Mutating a nanobody against a Bacillaceae Mrr domain protein

The target is a type IV restriction endonuclease Mrr domain-containing protein from Bacillaceae, possibly just one domain of it. The site spans helices, strands and loops, and mixes hydrophobic side chains with polar and charged ones.

Target sequence: MEELRQSSINQIDQMNGRQFEEYSSSLYESLGYHTEVTKESGDFGADLILKNNDETIIVQAKRYSNKVSIQAVQEIVAAKGFYSANHAWVVTNNYFTAPARKLADANDVLLLDRDLLIKLSAQVNRQNTQRPTKLEQSSL

Starting nanobody: QVQLQESGGGLVQAGGSLRLSCAVSGISADDLVMYWYRQAPGKQRELVAIIINERLIAYADSAKGRFTISRDNTKNTVYLQMDNLKPEDTAVYYCNAERNGNDYWGQGTQVTVSS

Backbone model:
Amino acid sequence: MEELRQSSINQIDQMNGRQFEEYSSSLYESLGYHTEVTKESGDFGADLILKNNDETIIVQAKRYSNKVSIQAVQEIVAAKGFYSANHAWVVTNNYFTAPARKLADANDVLLLDRDLLIKLSAQVNRQNTQRPTKLEQSSL
Amino acid sequence: QVQLQESGGGLVQAGGSLRLSCAVSGISADDLVMYWYRQAPGKQRELVAIIINERLIAYADSAKGRFTISRDNTKNTVYLQMDNLKPEDTAVYYCNAERNGNDYWGQGTQVTVSS
């Protein structure tokens, strides 16, 4: 169980940025959002658009080797205005710098870091029948 | 200042139900990632459920099918409905919230399931 969870985060760490955007989209669809991945370059600073009933959430998805800095927060703040979104998130396989956290608080941006990503991915089995590891199949 | 207050714990017979509440003050619960954890005597604290916004919900395997996390924004309260309770569900249940590097915990509420 623990080995499987660490293997999943290791696989995420090896994704490129586009793969991480698509992984994030699939994760949130499994959790009940309708998701759209924007253009490959991120149109107006959003990588994903999540919709659930009356809410629109815009998302920057950052697969980084280092902590995410204030630039990602600045980008999603600008995008929030363009998309008229109800909520703005930055999600990462890593952690955020203290300045990024402070800027996010000041601008009503929610930051979803590595620890939350691990928790969410452990609860969602998006391709159970196609998963390559045997340990995933034996847990239930 | 953000504060979490759990309530609704108690003694219940196996097969019964309890509803735990986590009242949030100082911030809207919709602005938080909210969790329920539990810790049985002699065991590590374990995740039970996650709610982000009203509808992004995830459960641990031990909770699926029996427990339901929800939020009432008019009361700024997060709930854990626990049905078909078993003696192994006996634990202190904690409400936890996080936002952008800040971490908030309630004091916990005891749930005891007798056979």

Residues are numbered sequentially along each chain, not by an antibody scheme. All structures here are computed, and every effect on binding is a prediction model's assessment of the interface, not a measurement. Each mutant is made from and compared with the current lead, initially the starting nanobody.

1. L56G removes a CDR2 side chain that lies against target Y28, L31, Y33, W89 and L120. The mutant scores far above the start and becomes the current lead. The backbones of binder G56 and I52 now hydrogen-bond to target Y33, binder N53 bonds to target N52, and binder R55 meets target G32. Losing the leucine probably lets the loop settle close enough to use its main chain.

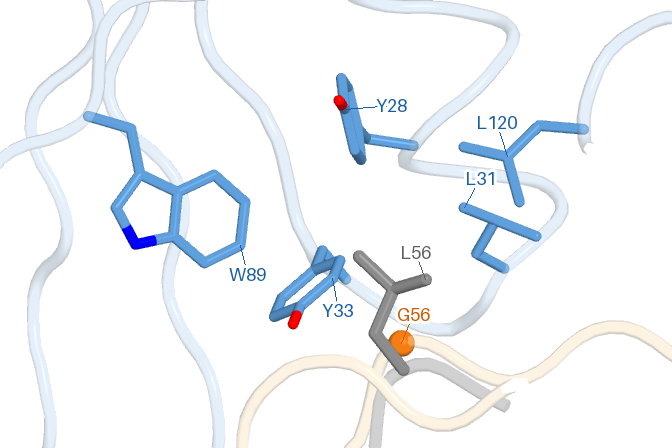
L56G with target Y28, L31, Y33, W89 and L120, showing the old side chain in gray, the new residue in orange and target residues in blue. Here and below, any dashes link polar atoms that lie close in one sampled model; only those that persist from model to model count as bonds in the text.

2. E54G trims a CDR2 glutamate that only grazes target N52 and N53. The score is essentially unchanged, so the lead stays. G54 finds no lasting partner, and the bond from binder N53 to target N52 goes. The glutamate seems to contribute little here.

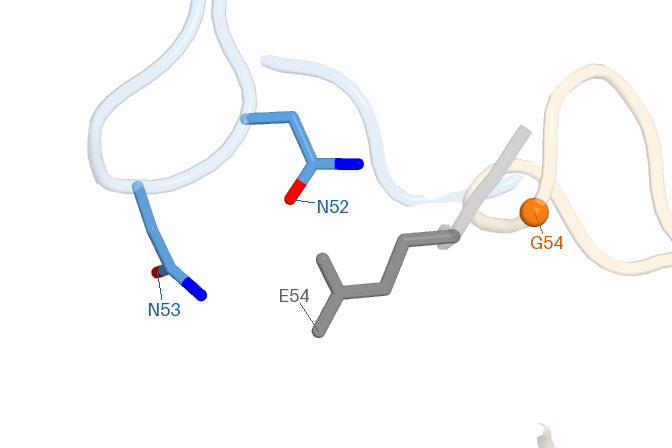
E54G beside target N52 and N53.

3. I50G, I57M and R99Y change CDR2 and CDR3 together. Binder I50 rests on target L116 and L120, I57 pairs its backbone with that of target L31, and R99 forms a salt bridge with target D105. By the model, this mutant is far less likely to bind. It cannot be placed reliably on the target. Lost hydrophobic packing and lost charge pairing are both plausible causes.

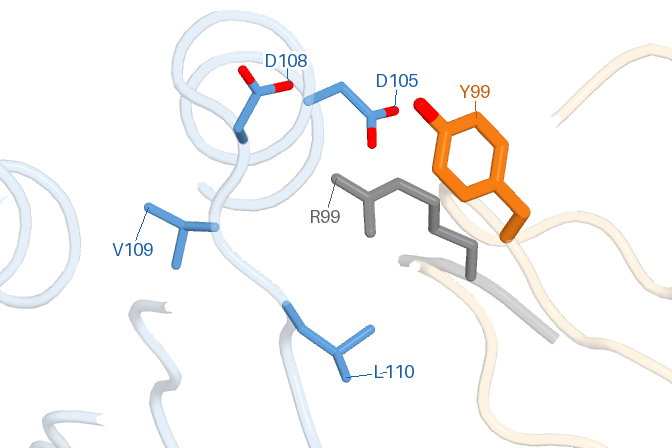
R99Y, overlaid on the lead's pose, with target D105, D108, V109 and L110.

4. G56D puts an aspartate where the glycine backbone bonds to target Y33. The result falls far below the current lead, with no dependable pose. A carboxylate would probably crowd this largely hydrophobic patch and be costly to strip of water.

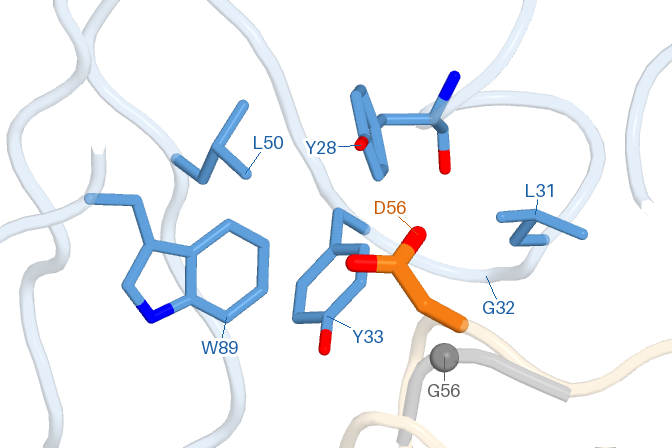
G56D, overlaid on the lead's pose, near target Y28, L31, Y33 and W89.

5. D30R reverses a CDR1 charge near the similarly negative target E55, while R99K replaces the arginine paired with target D105. The model rates the pair less likely to bind. R30 does form a salt bridge with target E55, but K99 only brushes target D105 and L110. The new bridge may not repay the loss of arginine's longer reach and broad charged head.

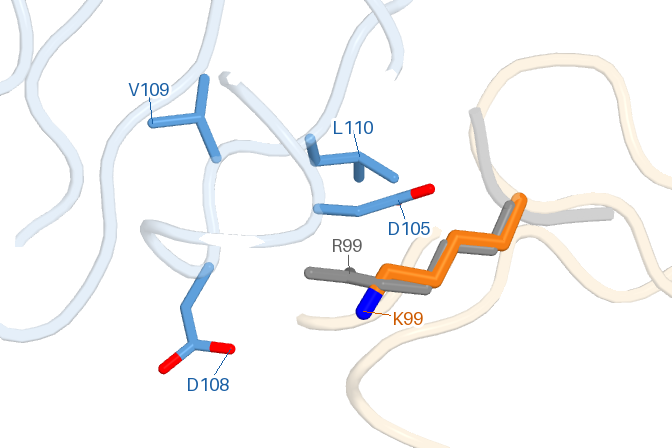
R99K with target D105, D108, V109 and L110.

6. D30F and R99L make the same positions, next to target E55 and D105 respectively, hydrophobic. This mutant scores far below the lead. F30 leans on target H87 and binder E98 pairs with target K119, but L99 hardly reaches target D105, and binder I57 loses its backbone bond to target L31. Removing the arginine is again a suspect, though it is not tested alone.

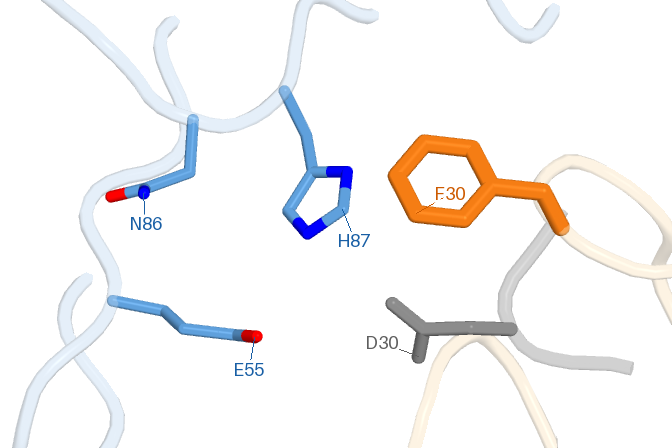
D30F near target E55, N86 and H87.

7. N102R lengthens a CDR3 residue that has only glancing contact with target D105. It scores about level with the lead and is not kept. R102 makes a salt bridge to that aspartate, which may add little because binder R99 already pairs with it in the lead.

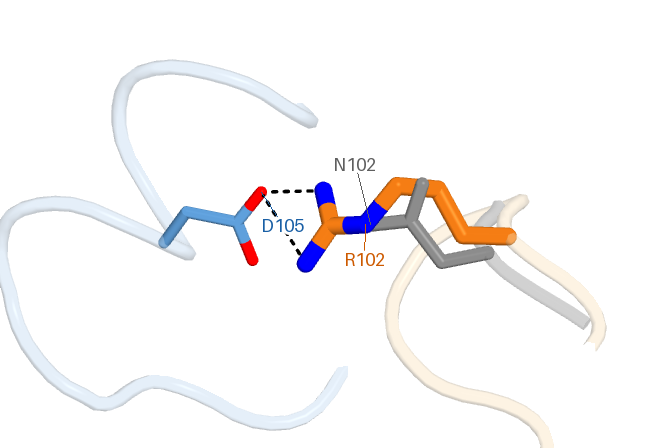
N102R and target D105.

8. G56W and I57W place tryptophans at CDR2 positions whose backbones bond to target Y33 and L31 respectively. Binding is far less likely, by the model, and no convincing pose emerges. The rings probably hold this stretch of main chain away from the target, consistent with leucine and aspartate both faring worse than glycine at binder position 56.

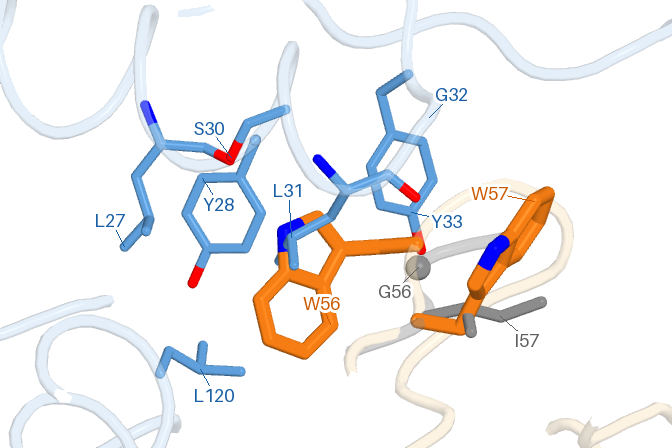
G56W and I57W, overlaid on the lead's pose, with target Y28, L31, G32, Y33 and L120.

9. R55Y and Y59L both alter CDR2. The arginine touches target G32, Y33 and N52 and hydrogen-bonds to target N53, while the tyrosine just skims target Q123. The model sees no real difference, and the lead stands. Y55 keeps contact with target N52 and the bond to target N53, L59 remains peripheral, and binder K64 gains a bond to the backbone of target Q123. Neither original side chain appears essential.

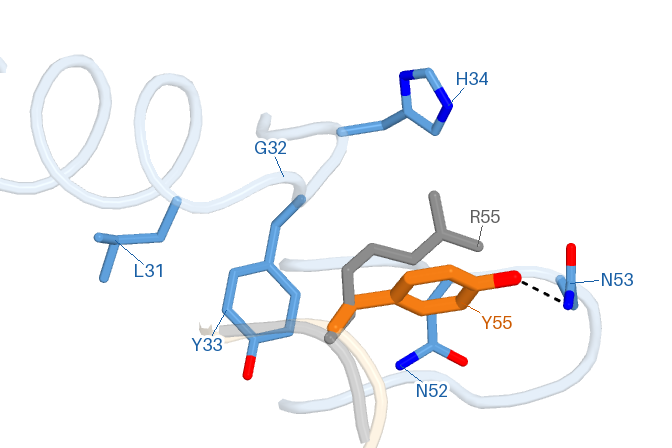
R55Y among target G32, Y33, N52 and N53.

10. N53Q, E54G and A58T come together in CDR2. Beforehand, binder N53 bonds to target N52, E54 grazes target N52 and N53, and A58 sits against target Q123. The mutant scores above the current lead and replaces it. Q53 packs against and hydrogen-bonds to target H87 and W89, and its backbone bonds to target Y33 as that of binder I52 lets go. The G54 backbone bonds to target N52, and T58 adds contact with target L31. Elsewhere, binder Y35 leaves target L116 to bond with target K119, which also pairs with binder E98. Glutamine's extra reach is an attractive explanation, since E54G alone changed little, but the mutations may work jointly.

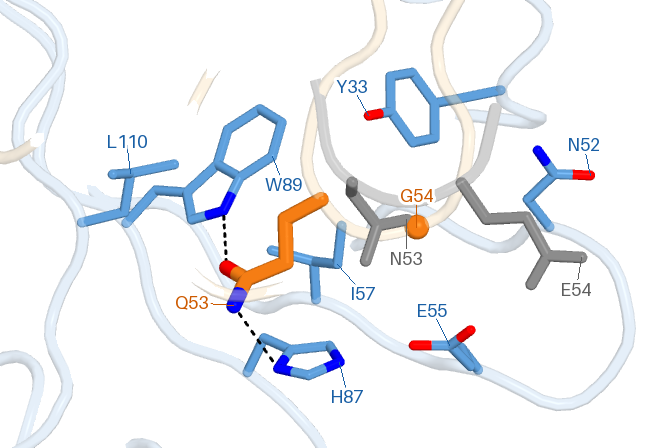
N53Q and E54G with target Y33, N52, H87 and W89.

11. V33I enlarges a CDR1 residue touching target L110 and L116, and Q53S shortens the glutamine bonded to target H87 and W89. The combination is less likely to bind, by the model. I33 keeps the valine's partners. S53 retains the backbone bond to target Y33 and still touches target H87, but the side-chain hydrogen bonds are gone, which is the likelier cause.

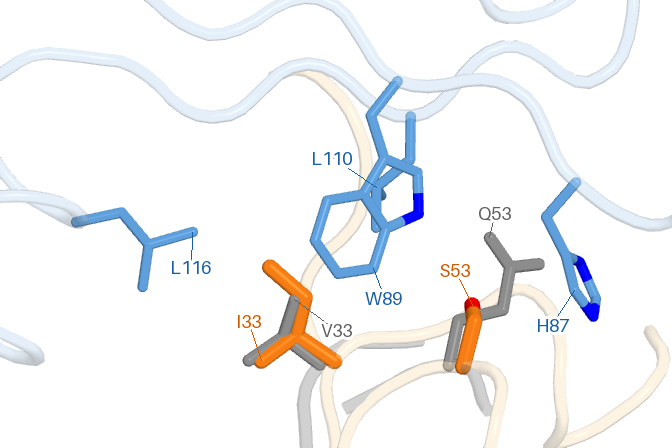
Q53S and V33I with target H87, W89, L110 and L116.

12. G54P, G56R and I57V change residues whose backbones bond to target N52, Y33 and L31 respectively. The score drops far below the lead's. R56 finds hydrogen bonds to target L31, G32 and N52, yet P54 and V57 have no persistent contact, and binder Y35 and L47 lose target K119 and Q123. Proline's rigidity, arginine's bulk or both probably disturb how the loop sits.

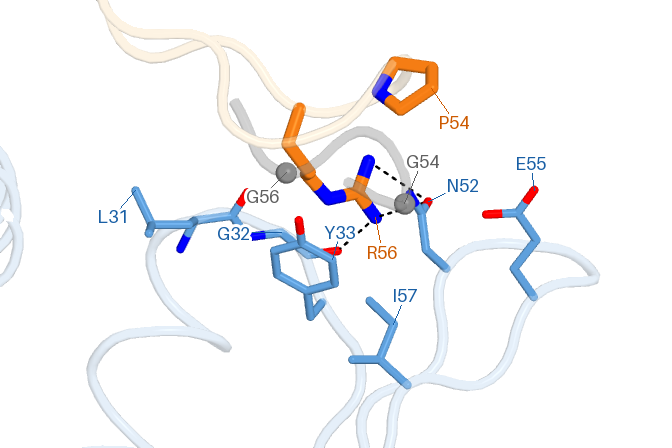
G56R and G54P near target L31, G32, Y33, N52 and E55.

13. I57L alters the residue paired by its backbone with target L31, and N102I replaces one at the fringe of target D105. This mutant ranks below the lead. L57 touches target Q123 instead of making the backbone bond, I102 has no stable partner, and binder Y35 loses target K119. Isoleucine's branching may help hold the backbone in place, although the effect is not isolated.

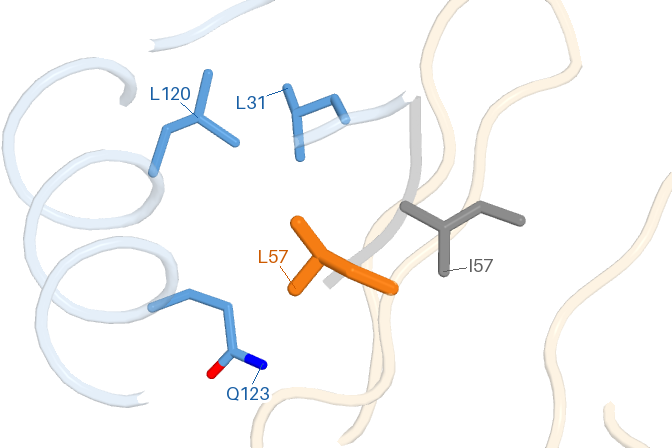
I57L with target L31, L120 and Q123, the earlier binder overlaid on the mutant's pose.

14. I52V takes a carbon from a CDR2 side chain lying against target W89 and L120. By the model, it is about as likely to bind, and the lead is retained. V52 keeps target W89 but no longer reaches L120, suggesting some latitude in size at this hydrophobic position.

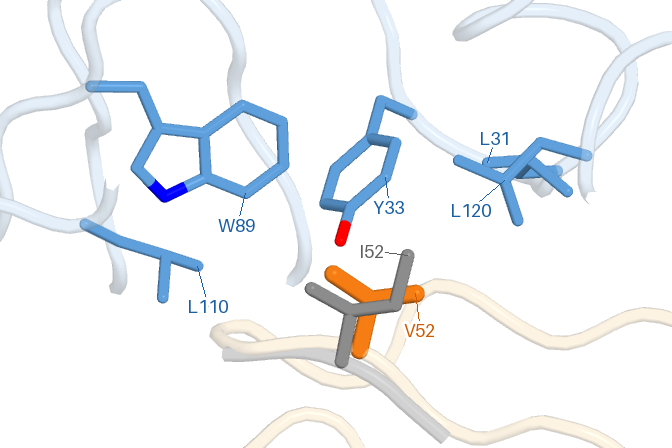
I52V among target Y33, W89, L110 and L120.

15. V33T swaps a methyl for a hydroxyl where the valine contacts target L110 and L116. It scores below the current lead. T33 keeps only target L116, and binder Y35 shifts from target K119 to L116. Since the shape hardly changes, a polar group is probably a poor match for these leucines.

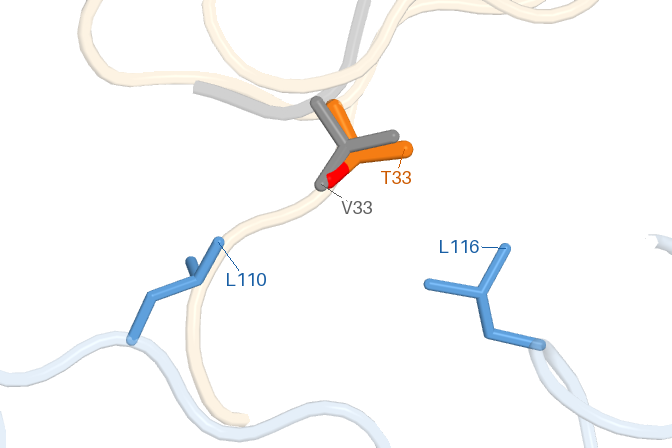
V33T beside target L110 and L116.

16. Q53F replaces the glutamine bonded to target Y33, H87 and W89, and G54E restores glutamate where the backbone bonds to target N52. The model finds this mutant far less likely to bind. F53 scarcely meets target H87, E54 lies near the negative target E55, and binder I57 loses its backbone pairing. Lost hydrogen bonds and charge repulsion may both contribute.

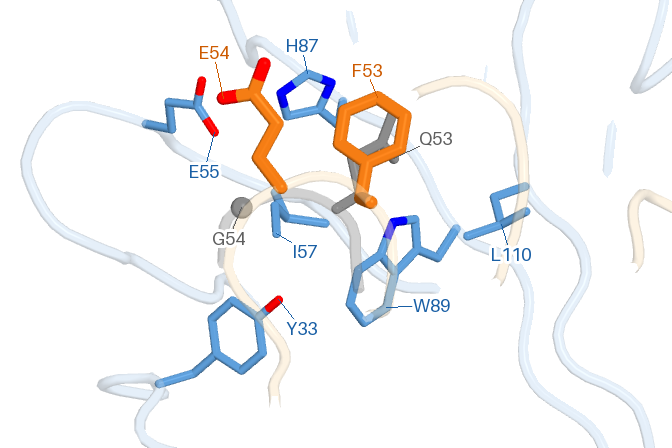
Q53F and G54E with target Y33, E55, H87 and W89.

17. D31L changes a CDR1 aspartate that lightly touches target L110, and I52L reshapes the side chain on target W89 and L120. The mutant is more likely to bind, by the model, and becomes the current lead. Binder L31 rests against target D108, and L52 keeps the isoleucine's partners. Binder R99 adds a salt bridge to target D108 and a bond to the backbone of target D105. Removing a negative charge beside this acidic patch plausibly helps, but neither mutation is tested alone.

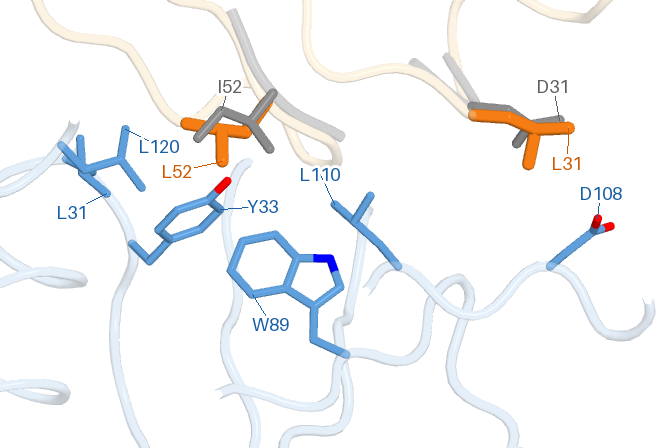
I52L and D31L with target W89, D108, L110 and L120.

18. G54H adds a ring to the glycine whose backbone bonds to target N52. It lands far below the lead. H54 keeps that bond, hydrogen-bonds to target E55 and H87 and touches target I57, while binder I50 loses target K119 and binder L52 loses target L120. The ring may pull CDR2 out of position, but the contacts do not readily explain so large a drop.

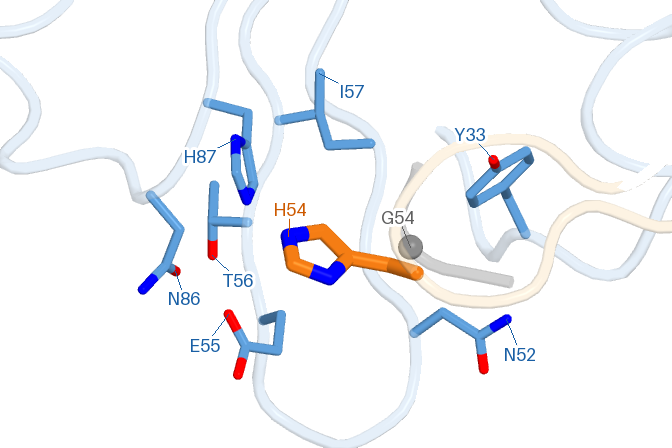
G54H among target N52, E55, I57 and H87.

The best design is mutant 17, which carries D31L, I52L, N53Q, E54G, L56G and A58T. It scores far above the starting nanobody, and its interface is predicted with confidence.

Final sequence: QVQLQESGGGLVQAGGSLRLSCAVSGISADLLVMYWYRQAPGKQRELVAIILQGRGITYADSAKGRFTISRDNTKNTVYLQMDNLKPEDTAVYYCNAERNGNDYWGQGTQVTVSS

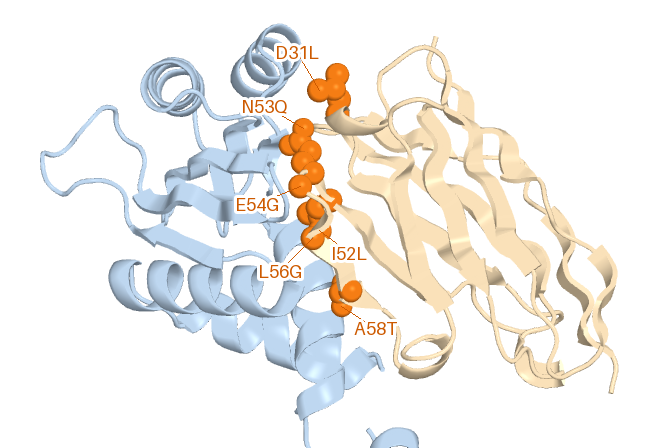
The whole final complex, with the target pale blue, the binder pale orange and side chains that differ from the start as orange spheres.

Against this target, the predictions favor a CDR2 that lies close enough for its backbone to bond with target L31, Y33 and N52. Glycine at binder position 56 is the clearest preference. Around it, the favored loop has glutamine at 53 to reach target H87 and W89, glycine at 54 and isoleucine at 57, though the evidence for 53 and 57 comes from combined mutations. Aliphatic side chains suit binder position 52, against target W89 and L120, and position 33, against target L110.

In CDR3, the favored design keeps R99 for target D105 and D108, with leucine replacing aspartate nearby at CDR1 position 31. Binder N100 bonds to target D105 and the backbone of target V109 and L111, while binder Y35, Y37, I50 and E98 gather around target K119, although none of these is probed individually.

The predictions argue against side chains at binder position 56, histidine at 54, a polar residue at 33, and combinations that give up Q53 or R99. Extra salt bridges or side-chain contacts do not by themselves improve predicted binding, especially when they come at the expense of the close fit of CDR2.